Biochemist: The target is a shikimate kinase from Bacteroidota, an enzyme of the pathway to aromatic amino acids. Our binder is a 66-residue minibinder.

Target sequence: MAKVFLIGMMGVGKSHWCKKWANKLKTGHYDLDSLIEIYEEATIPEIFAEKGEAYFRKKETEVLKWFGEKKSFVLATGGGTACFGKNMQWMNTNGITIWLDEPLDILVGRLKLQKEHRPLIKNLSNEELRSFLENKLEERKPFYSQSQYRLFGDEISNKSFEMLINAGHSR

Starting binder: MTKEEIVKKKMQDTRTALVLFAIIFKGEEPTEEDKEKSGETASERFDKILKERGPDFVERMLDALQ

Structure prediction before any mutation:
Amino acid sequence: MAKVFLIGMMGVGKSHWCKKWANKLKTGHYDLDSLIEIYEEATIPEIFAEKGEAYFRKKETEVLKWFGEKKSFVLATGGGTACFGKNMQWMNTNGITIWLDEPLDILVGRLKLQKEHRPLIKNLSNEELRSFLENKLEERKPFYSQSQYRLFGDEISNKSFEMLINAGHSR
Amino acid sequence: MTKEEIVKKKMQDTRTALVLFAIIFKGEEPTEEDKEKSGETASERFDKILKERGPDFVERMLDALQ
Repeated sequence: MAKVFLIGMMGVGKSHWCKKWANKLKTGHYDLDSLIEIYEEATIPEIFAEKGEAYFRKKETEVLKWFGEKKSFVLATGGGTACFGKNMQWMNTNGITIWLDEPLDILVGRLKLQKEHRPLIKNLSNEELRSFLENKLEERKPFYSQSQYRLFGDEISNKSFEMLINAGHSR
Repeated sequence: MTKEEIVKKKMQDTRTALVLFAIIFKGEEPTEEDKEKSGETASERFDKILKERGPDFVERMLDALQ
């Protein structure tokens, strides 16, 4: 049984790997942003516009802490989740934290194909998108680096995950 | 079976989800006093939530938390 939190920037593939690794562990996969949207009955942009960021961050922490009662899961967190309140510390205490980290060019390439679905980047040129992601990553690195594990680029794989989970297991 | 009856059956089949539901709809983490009281059952909290938010919402939450 394992409690796993996936941490990282938009575009690193948290949802994709969350599903794959949950399947390997024979456990549930969950997406924090999706749960917030279901609970609030609104999209995240709507929550920000109508109730503000402080409200969103409070709900984000509330929903995150629901996982204190679950014994096994893989949870994909939002890009900013680790950076607010005591969320990073709480996750480190309550499970295994894995920072999924991709080269900036990979993030730009993936996200420019997804612009239509992401209001914050929809109107950005490719150069503006790169600067936005670079600045956000620099802001967030001090929090992401507090994760117990980091997988970069090609290290993001089933093999690396299996080695990581087995290394953490007490024989 | 009505939608409400289907949702109630799902809740009873997933005890962990029932506990999480009670926490969610109370809007805060249970205190030690809340745990000691046991006066309001998980079933009563579930029925209250079902009436307040409706069966479609409750089903989406249960499905998302399985």

What is the site like?

Structural biologist: It is mostly helical, with nonpolar side chains among charged ones. All structures and binding outcomes here are computed from models, not measured. The starting binder has no reliable placement, so we cannot yet assign its contacts.

Biochemist: I'll name edits by binder position and compare each variant with the parent sequence, the best so far. What do Leu20Val in helix 2 and Met61Phe in helix 4 do?

Structural biologist: Predicted binding is reduced. The placement stays uncertain, leaving no contacts to explain why.

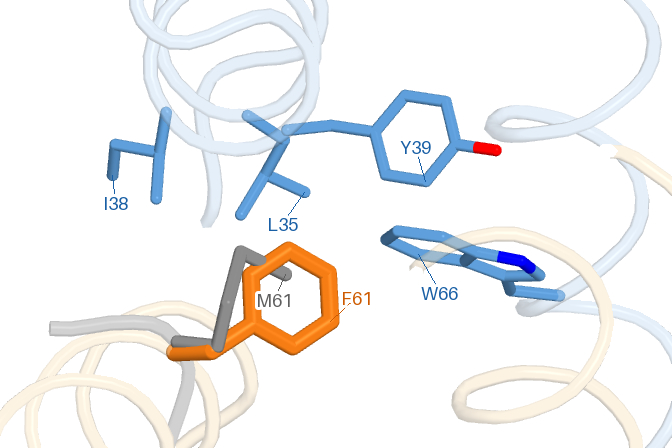
Met61Phe near target Leu35, Ile38, Tyr39 and Trp66, with the old side chain gray, the new one orange and target residues blue. These views use one predicted model apiece and draw its polar contacts as dashes; some don't hold up in repeat predictions, and the text doesn't count them.

Biochemist: And Ile24Lys in helix 2, with Ala64Leu and Leu65Glu in helix 4?

Structural biologist: That variant comes out behind in the prediction, still without a settled pose. Two nonpolar side chains become charged, but the cause is unclear.

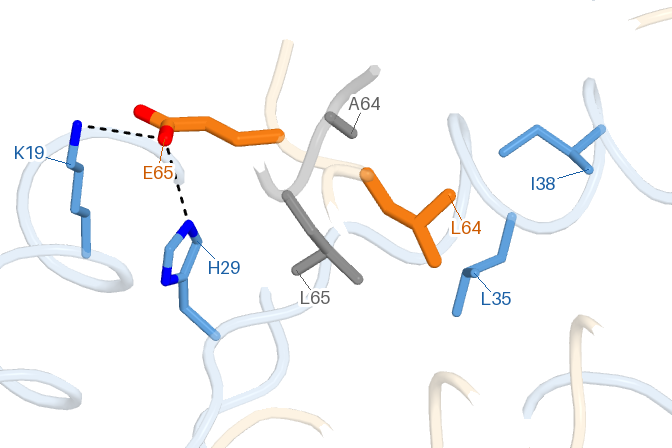
Leu65Glu and Ala64Leu with target Lys19, His29, Leu35 and Ile38.

Biochemist: Suppose Met61Phe comes with Ile23Thr in helix 2 and Glu44Lys in helix 3?

Structural biologist: Predicted affinity falls, and the position remains unresolved. Both Phe61 variants lose ground, though neither isolates that edit.

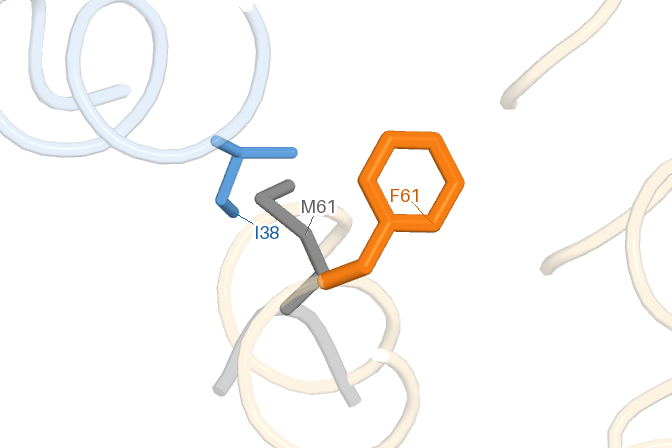
Met61Phe beside target Ile38.

Biochemist: What about Leu20Tyr with Phe57Leu, in helix 4?

Structural biologist: This is expected to be a weaker binder. One ring is added and another removed, with no trustworthy pose to show which matters.

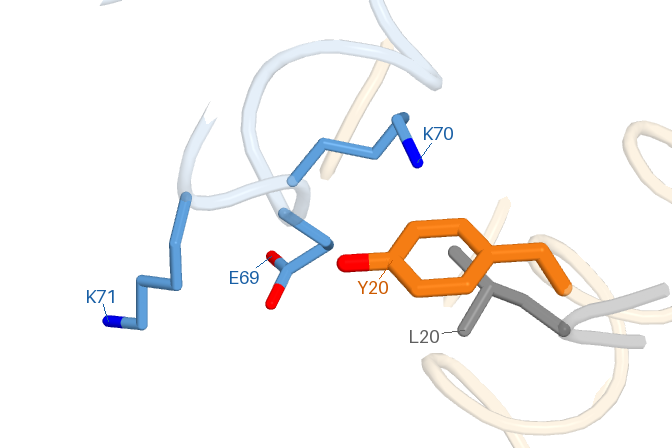
Leu20Tyr with target Glu69, Lys70 and Lys71.

Biochemist: How do Ile24Leu and Met61Trp fare?

Structural biologist: The pair is predicted to be deleterious and fails to dock convincingly. Position 61 may dislike rings, but that is only an inference.

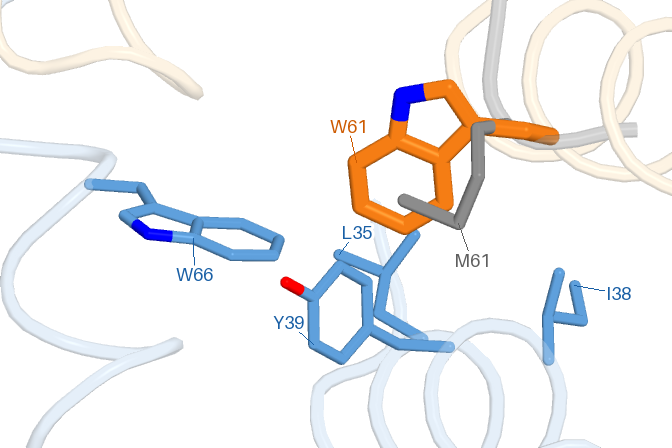
Met61Trp near target Leu35, Ile38, Tyr39 and Trp66.

Biochemist: And Ala42Ser in helix 3 with Pro55Ala in helix 4?

Structural biologist: Predicted binding is improved, and this becomes the parent sequence. A defined pose appears, although neither new residue touches the target consistently. Alanine suits a helix better than proline generally does, so the binder's own fold may benefit.

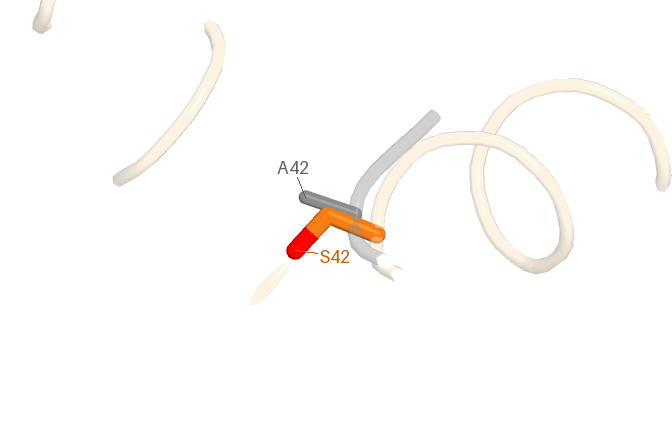
Ala42Ser, with no target residue close enough to draw.

Biochemist: What happens with Ile23Tyr, Ala64Ser and Leu65Trp?

Structural biologist: Ile23 rests against target Trp66 and Glu69, and Ala64 grazes target Tyr30, Leu35 and Ile38. Leu65 meets target Leu35 and makes a backbone hydrogen bond to Lys70. With the edits, predicted affinity falls sharply. The pose becomes unreliable, perhaps because the large rings crowd the interface.

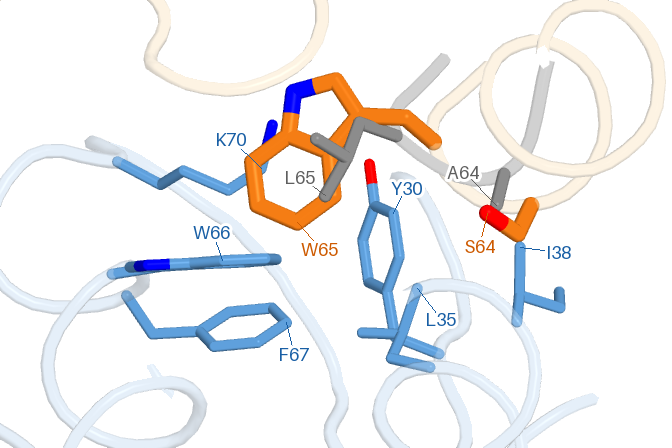
Leu65Trp and Ala64Ser with target Tyr30, Leu35, Ile38, Trp66 and Lys70.

Biochemist: Take Ile23Thr and Leu65Phe instead, adding Arg53His in helix 3.

Structural biologist: Besides those Ile23 and Leu65 contacts, this involves Arg53's salt bridge with target Glu41 and hydrogen bond to the target's Tyr39 backbone. The variant comes out far behind in the prediction, with no clear placement. Histidine, shorter and mostly uncharged, probably cannot replace arginine, though the other edits may contribute.

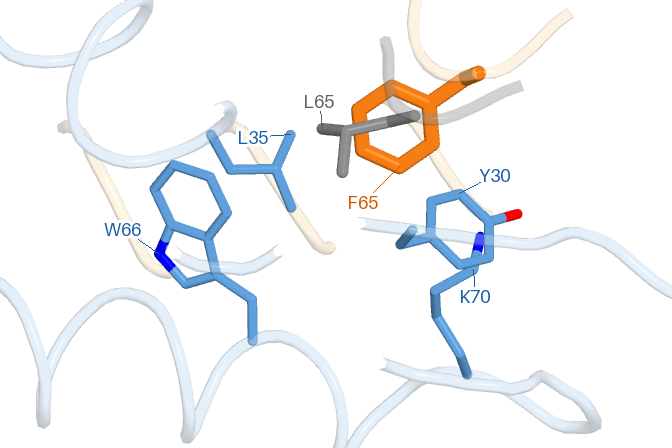
Leu65Phe, overlaid on the parent's pose, with target Tyr30, Leu35, Trp66 and Lys70.

Biochemist: What of Ile24Glu and Phe57Ile?

Structural biologist: Ile24 lies against target Trp66, and Phe57 against target Tyr39 and Glu41. Predicted binding is greatly reduced. The docking turns uncertain, plausibly because a charge replaces nonpolar packing and a broad ring is lost.

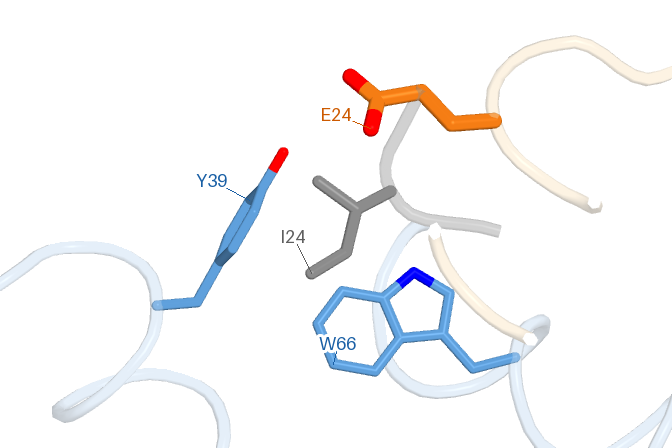
Ile24Glu, overlaid on the parent's pose, with target Tyr39 and Trp66.

Biochemist: How about Val7Leu in helix 1, with Gln12Leu and Lys26Glu in helix 2?

Structural biologist: None of the old residues has a steady partner on the target. The result is expected to be a much stronger binder and becomes the parent sequence. Glu26 hydrogen bonds to target Tyr39, while both leucines lack lasting contacts. The pose shifts: binder Phe21 gains packing against target Leu35 and Tyr39, Ala17 gains a backbone hydrogen bond to target Trp66, and Met61 leaves that tryptophan. The new bond and packing may explain the gain, but no edit is isolated.

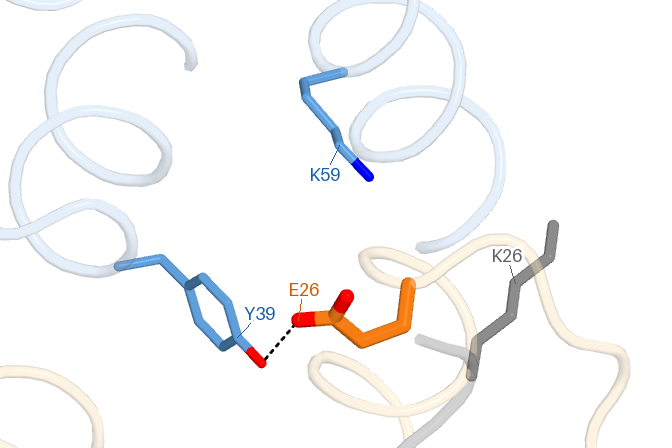
Lys26Glu with target Tyr39 and Lys59, the old binder overlaid on the new pose.

Biochemist: And Phe25Leu in helix 2, with Phe57Tyr and Leu65Val?

Structural biologist: Phe25 nestles among target Ile36, Tyr39, Glu40, Lys59 and Val63, with a backbone hydrogen bond to Lys59. Phe57 still meets target Tyr39 and Glu41. Leu65 now touches target Leu35 and Trp66, with a backbone hydrogen bond to Tyr30. Predicted affinity falls steeply, and no dependable pose remains. Smaller side chains at 25 and 65 may leave gaps, and the added hydroxyl may not fit.

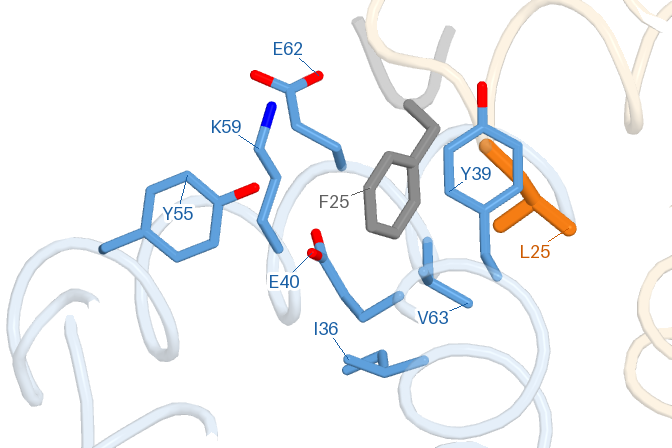
Phe25Leu, overlaid on the parent's pose, with target Ile36, Tyr39, Glu40, Lys59 and Val63.

Biochemist: What follows from Leu12Pro, Ala17Gln and Leu20Gly, all in helix 2?

Structural biologist: Leu12 has no regular contact, Ala17 has its backbone bond to target Trp66, and Leu20 brushes that residue. The set is predicted to be strongly deleterious. The placement becomes doubtful, perhaps because proline and glycine destabilize a helix that faces the target.

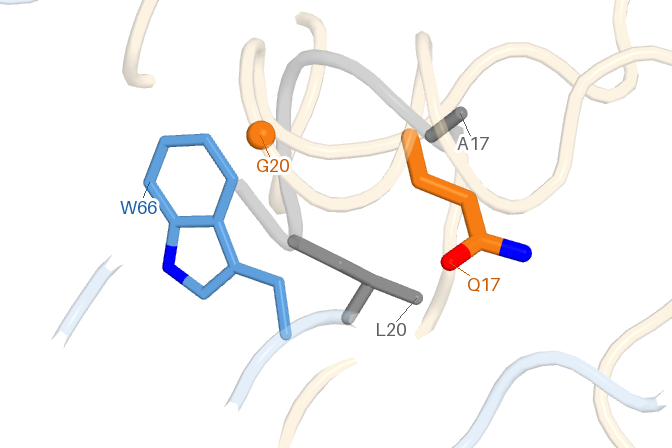
Ala17Gln and Leu20Gly near target Trp66.

Biochemist: Consider Met11Ser in a loop, Glu44Lys, and Asp63Ser in helix 4.

Structural biologist: None of these positions holds a steady target contact. The variant comes out ahead in the prediction and is the new parent sequence. The replacements make no steady contacts either, and binder Lys35 loses a salt bridge with target Glu69, so contacts don't explain the gain.

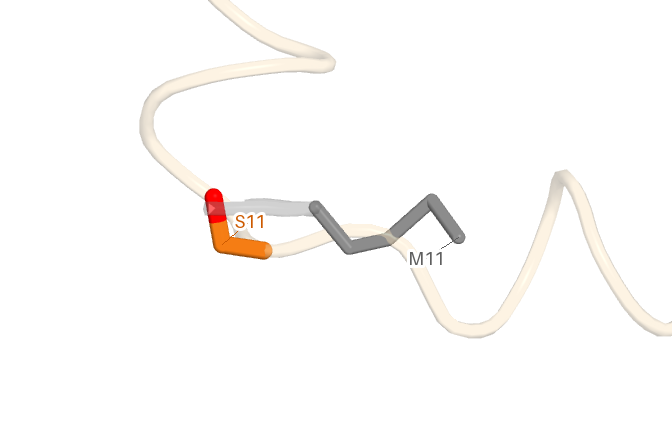
Met11Ser, with no target residue within drawing range.

Biochemist: What do Ala17Trp, Ala22Phe and Met61Gly do?

Structural biologist: Ala17 now only skims target Trp66. Ala22, in helix 2, sits against target Tyr39, and Met61 against target Ile38 and Tyr39. We would expect a far weaker binder. It has no credible pose; rings may not fit where the alanines were, and glycine removes the methionine's packing.

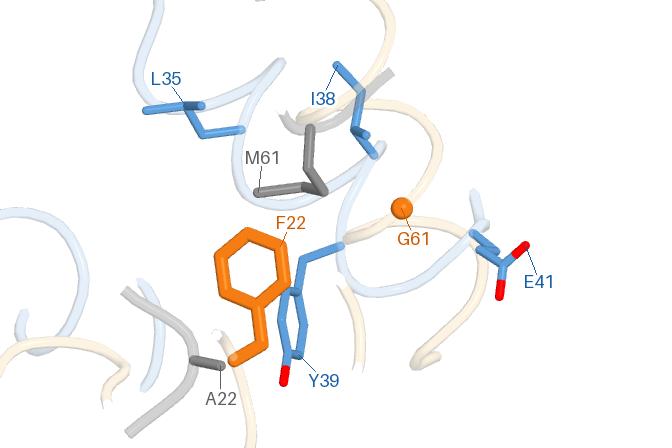
Ala22Phe and Met61Gly, overlaid on the parent's pose, with target Leu35, Ile38, Tyr39 and Glu41.

Biochemist: And Ala17Val and Ile24Val, with Asp56Glu in helix 4?

Structural biologist: Ala17 has that light touch, Ile24 contacts target Glu62, Lys65 and Trp66, and Asp56 has no steady partner. Predicted binding is essentially unchanged, so the parent sequence stays. Val17 packs against target Trp66 and Glu26 gains packing with target Tyr39, while Val24 keeps Glu62 and Trp66 but loses Lys65. Glu56 remains unengaged. Small gains and losses may cancel.

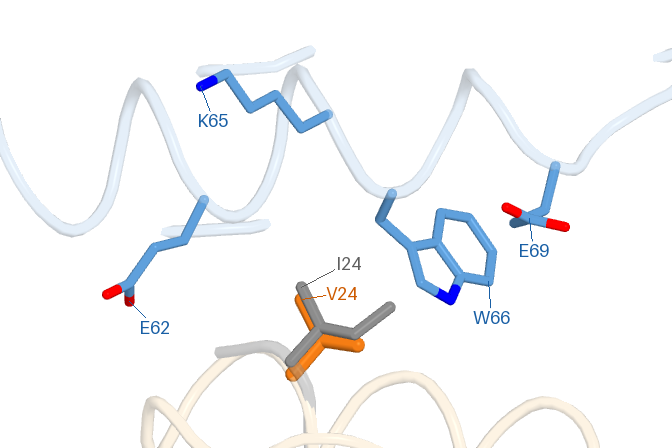
Ile24Val with target Glu62, Lys65, Trp66 and Glu69.

Biochemist: What if Leu20Tyr is paired with Phe25Tyr?

Structural biologist: Leu20 is at the fringe of target Trp66, and Phe25 occupies its pocket by target Ile36 and Val63. Predicted binding is severely reduced, and the pose is no longer secure. The pocket may not accept a hydroxyl, but Tyr20 also appeared in an earlier losing variant.

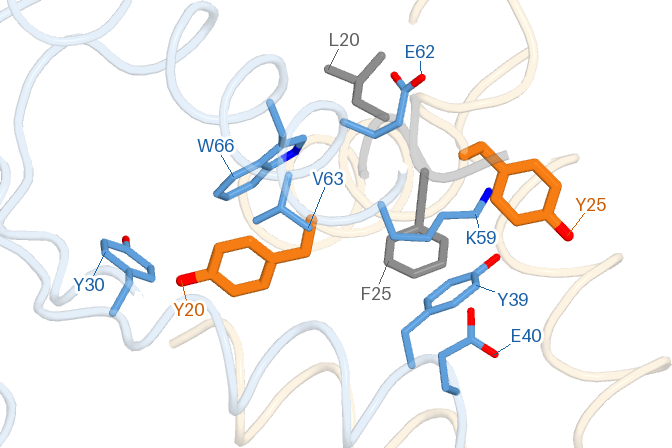
Phe25Tyr and Leu20Tyr, overlaid on the parent's pose, with target Tyr39, Glu40, Lys59, Val63 and Trp66.

Biochemist: How about Gly27Ile in a loop, Arg53Glu, and Arg60Lys in helix 4?

Structural biologist: Gly27 grazes target Glu62, Arg53 bonds with target Glu41 and the Tyr39 backbone, and Arg60 leans on target Ile38. Predicted affinity falls a long way. The model cannot place this binder reliably. Glu53 would likely repel target Glu41, though the other edits may share the blame.

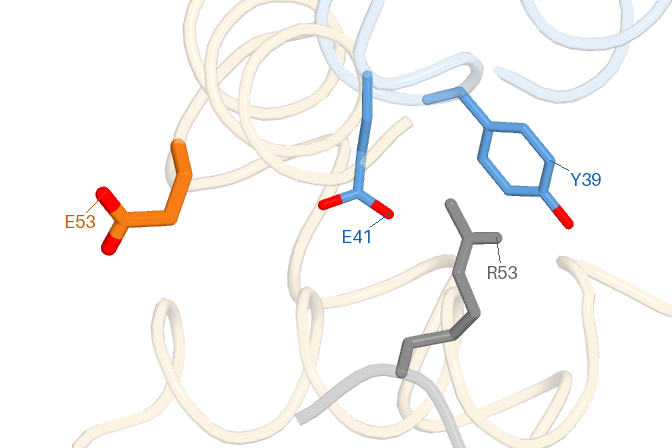
Arg53Glu, overlaid on the parent's pose, with target Tyr39 and Glu41.

Biochemist: Which design is best overall?

Structural biologist: The one carrying Ala42Ser, Pro55Ala, Val7Leu, Gln12Leu, Lys26Glu, Met11Ser, Glu44Lys and Asp63Ser. It comes out far ahead of the start in the prediction, with a confidently modeled interface.

Final binder: MTKEEILKKKSLDTRTALVLFAIIFEGEEPTEEDKEKSGETSSKRFDKILKERGADFVERMLSALQ

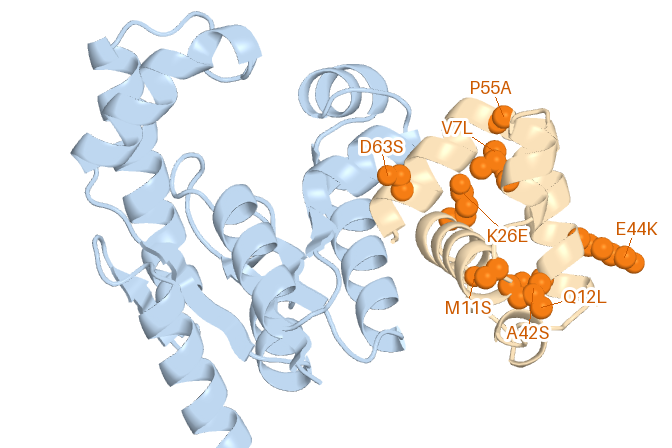
The final complex, with the target pale blue, the binder pale orange and side chains that differ from the start as orange spheres.

Biochemist: So what does this target want from a binder?

Structural biologist: The predictions favor nonpolar packing from helices 2 and 4 around target Tyr39 and Trp66. Binder Phe21 spans both, along with target Leu35 and Val63, and Phe25 fills the pocket by target Ile36. Small Ala22, aromatic Phe57 and flexible Met61 surround target Tyr39. Leu65 covers target Leu35 and Trp66, while position 24 takes isoleucine or valine against that tryptophan.

Polar support comes from Glu26 bonding to target Tyr39, positive Arg53 pairing with target Glu41, and a backbone hydrogen bond between Gln66 and target Tyr30. Arg60 adds packing against target Ile38.

Because edits came in groups, the cautions are tentative. The predictions favor keeping Phe25, Arg53 and Phe57, and avoiding charge at 24, rings at 22, 61 and 65, and proline or glycine within the contacting helices.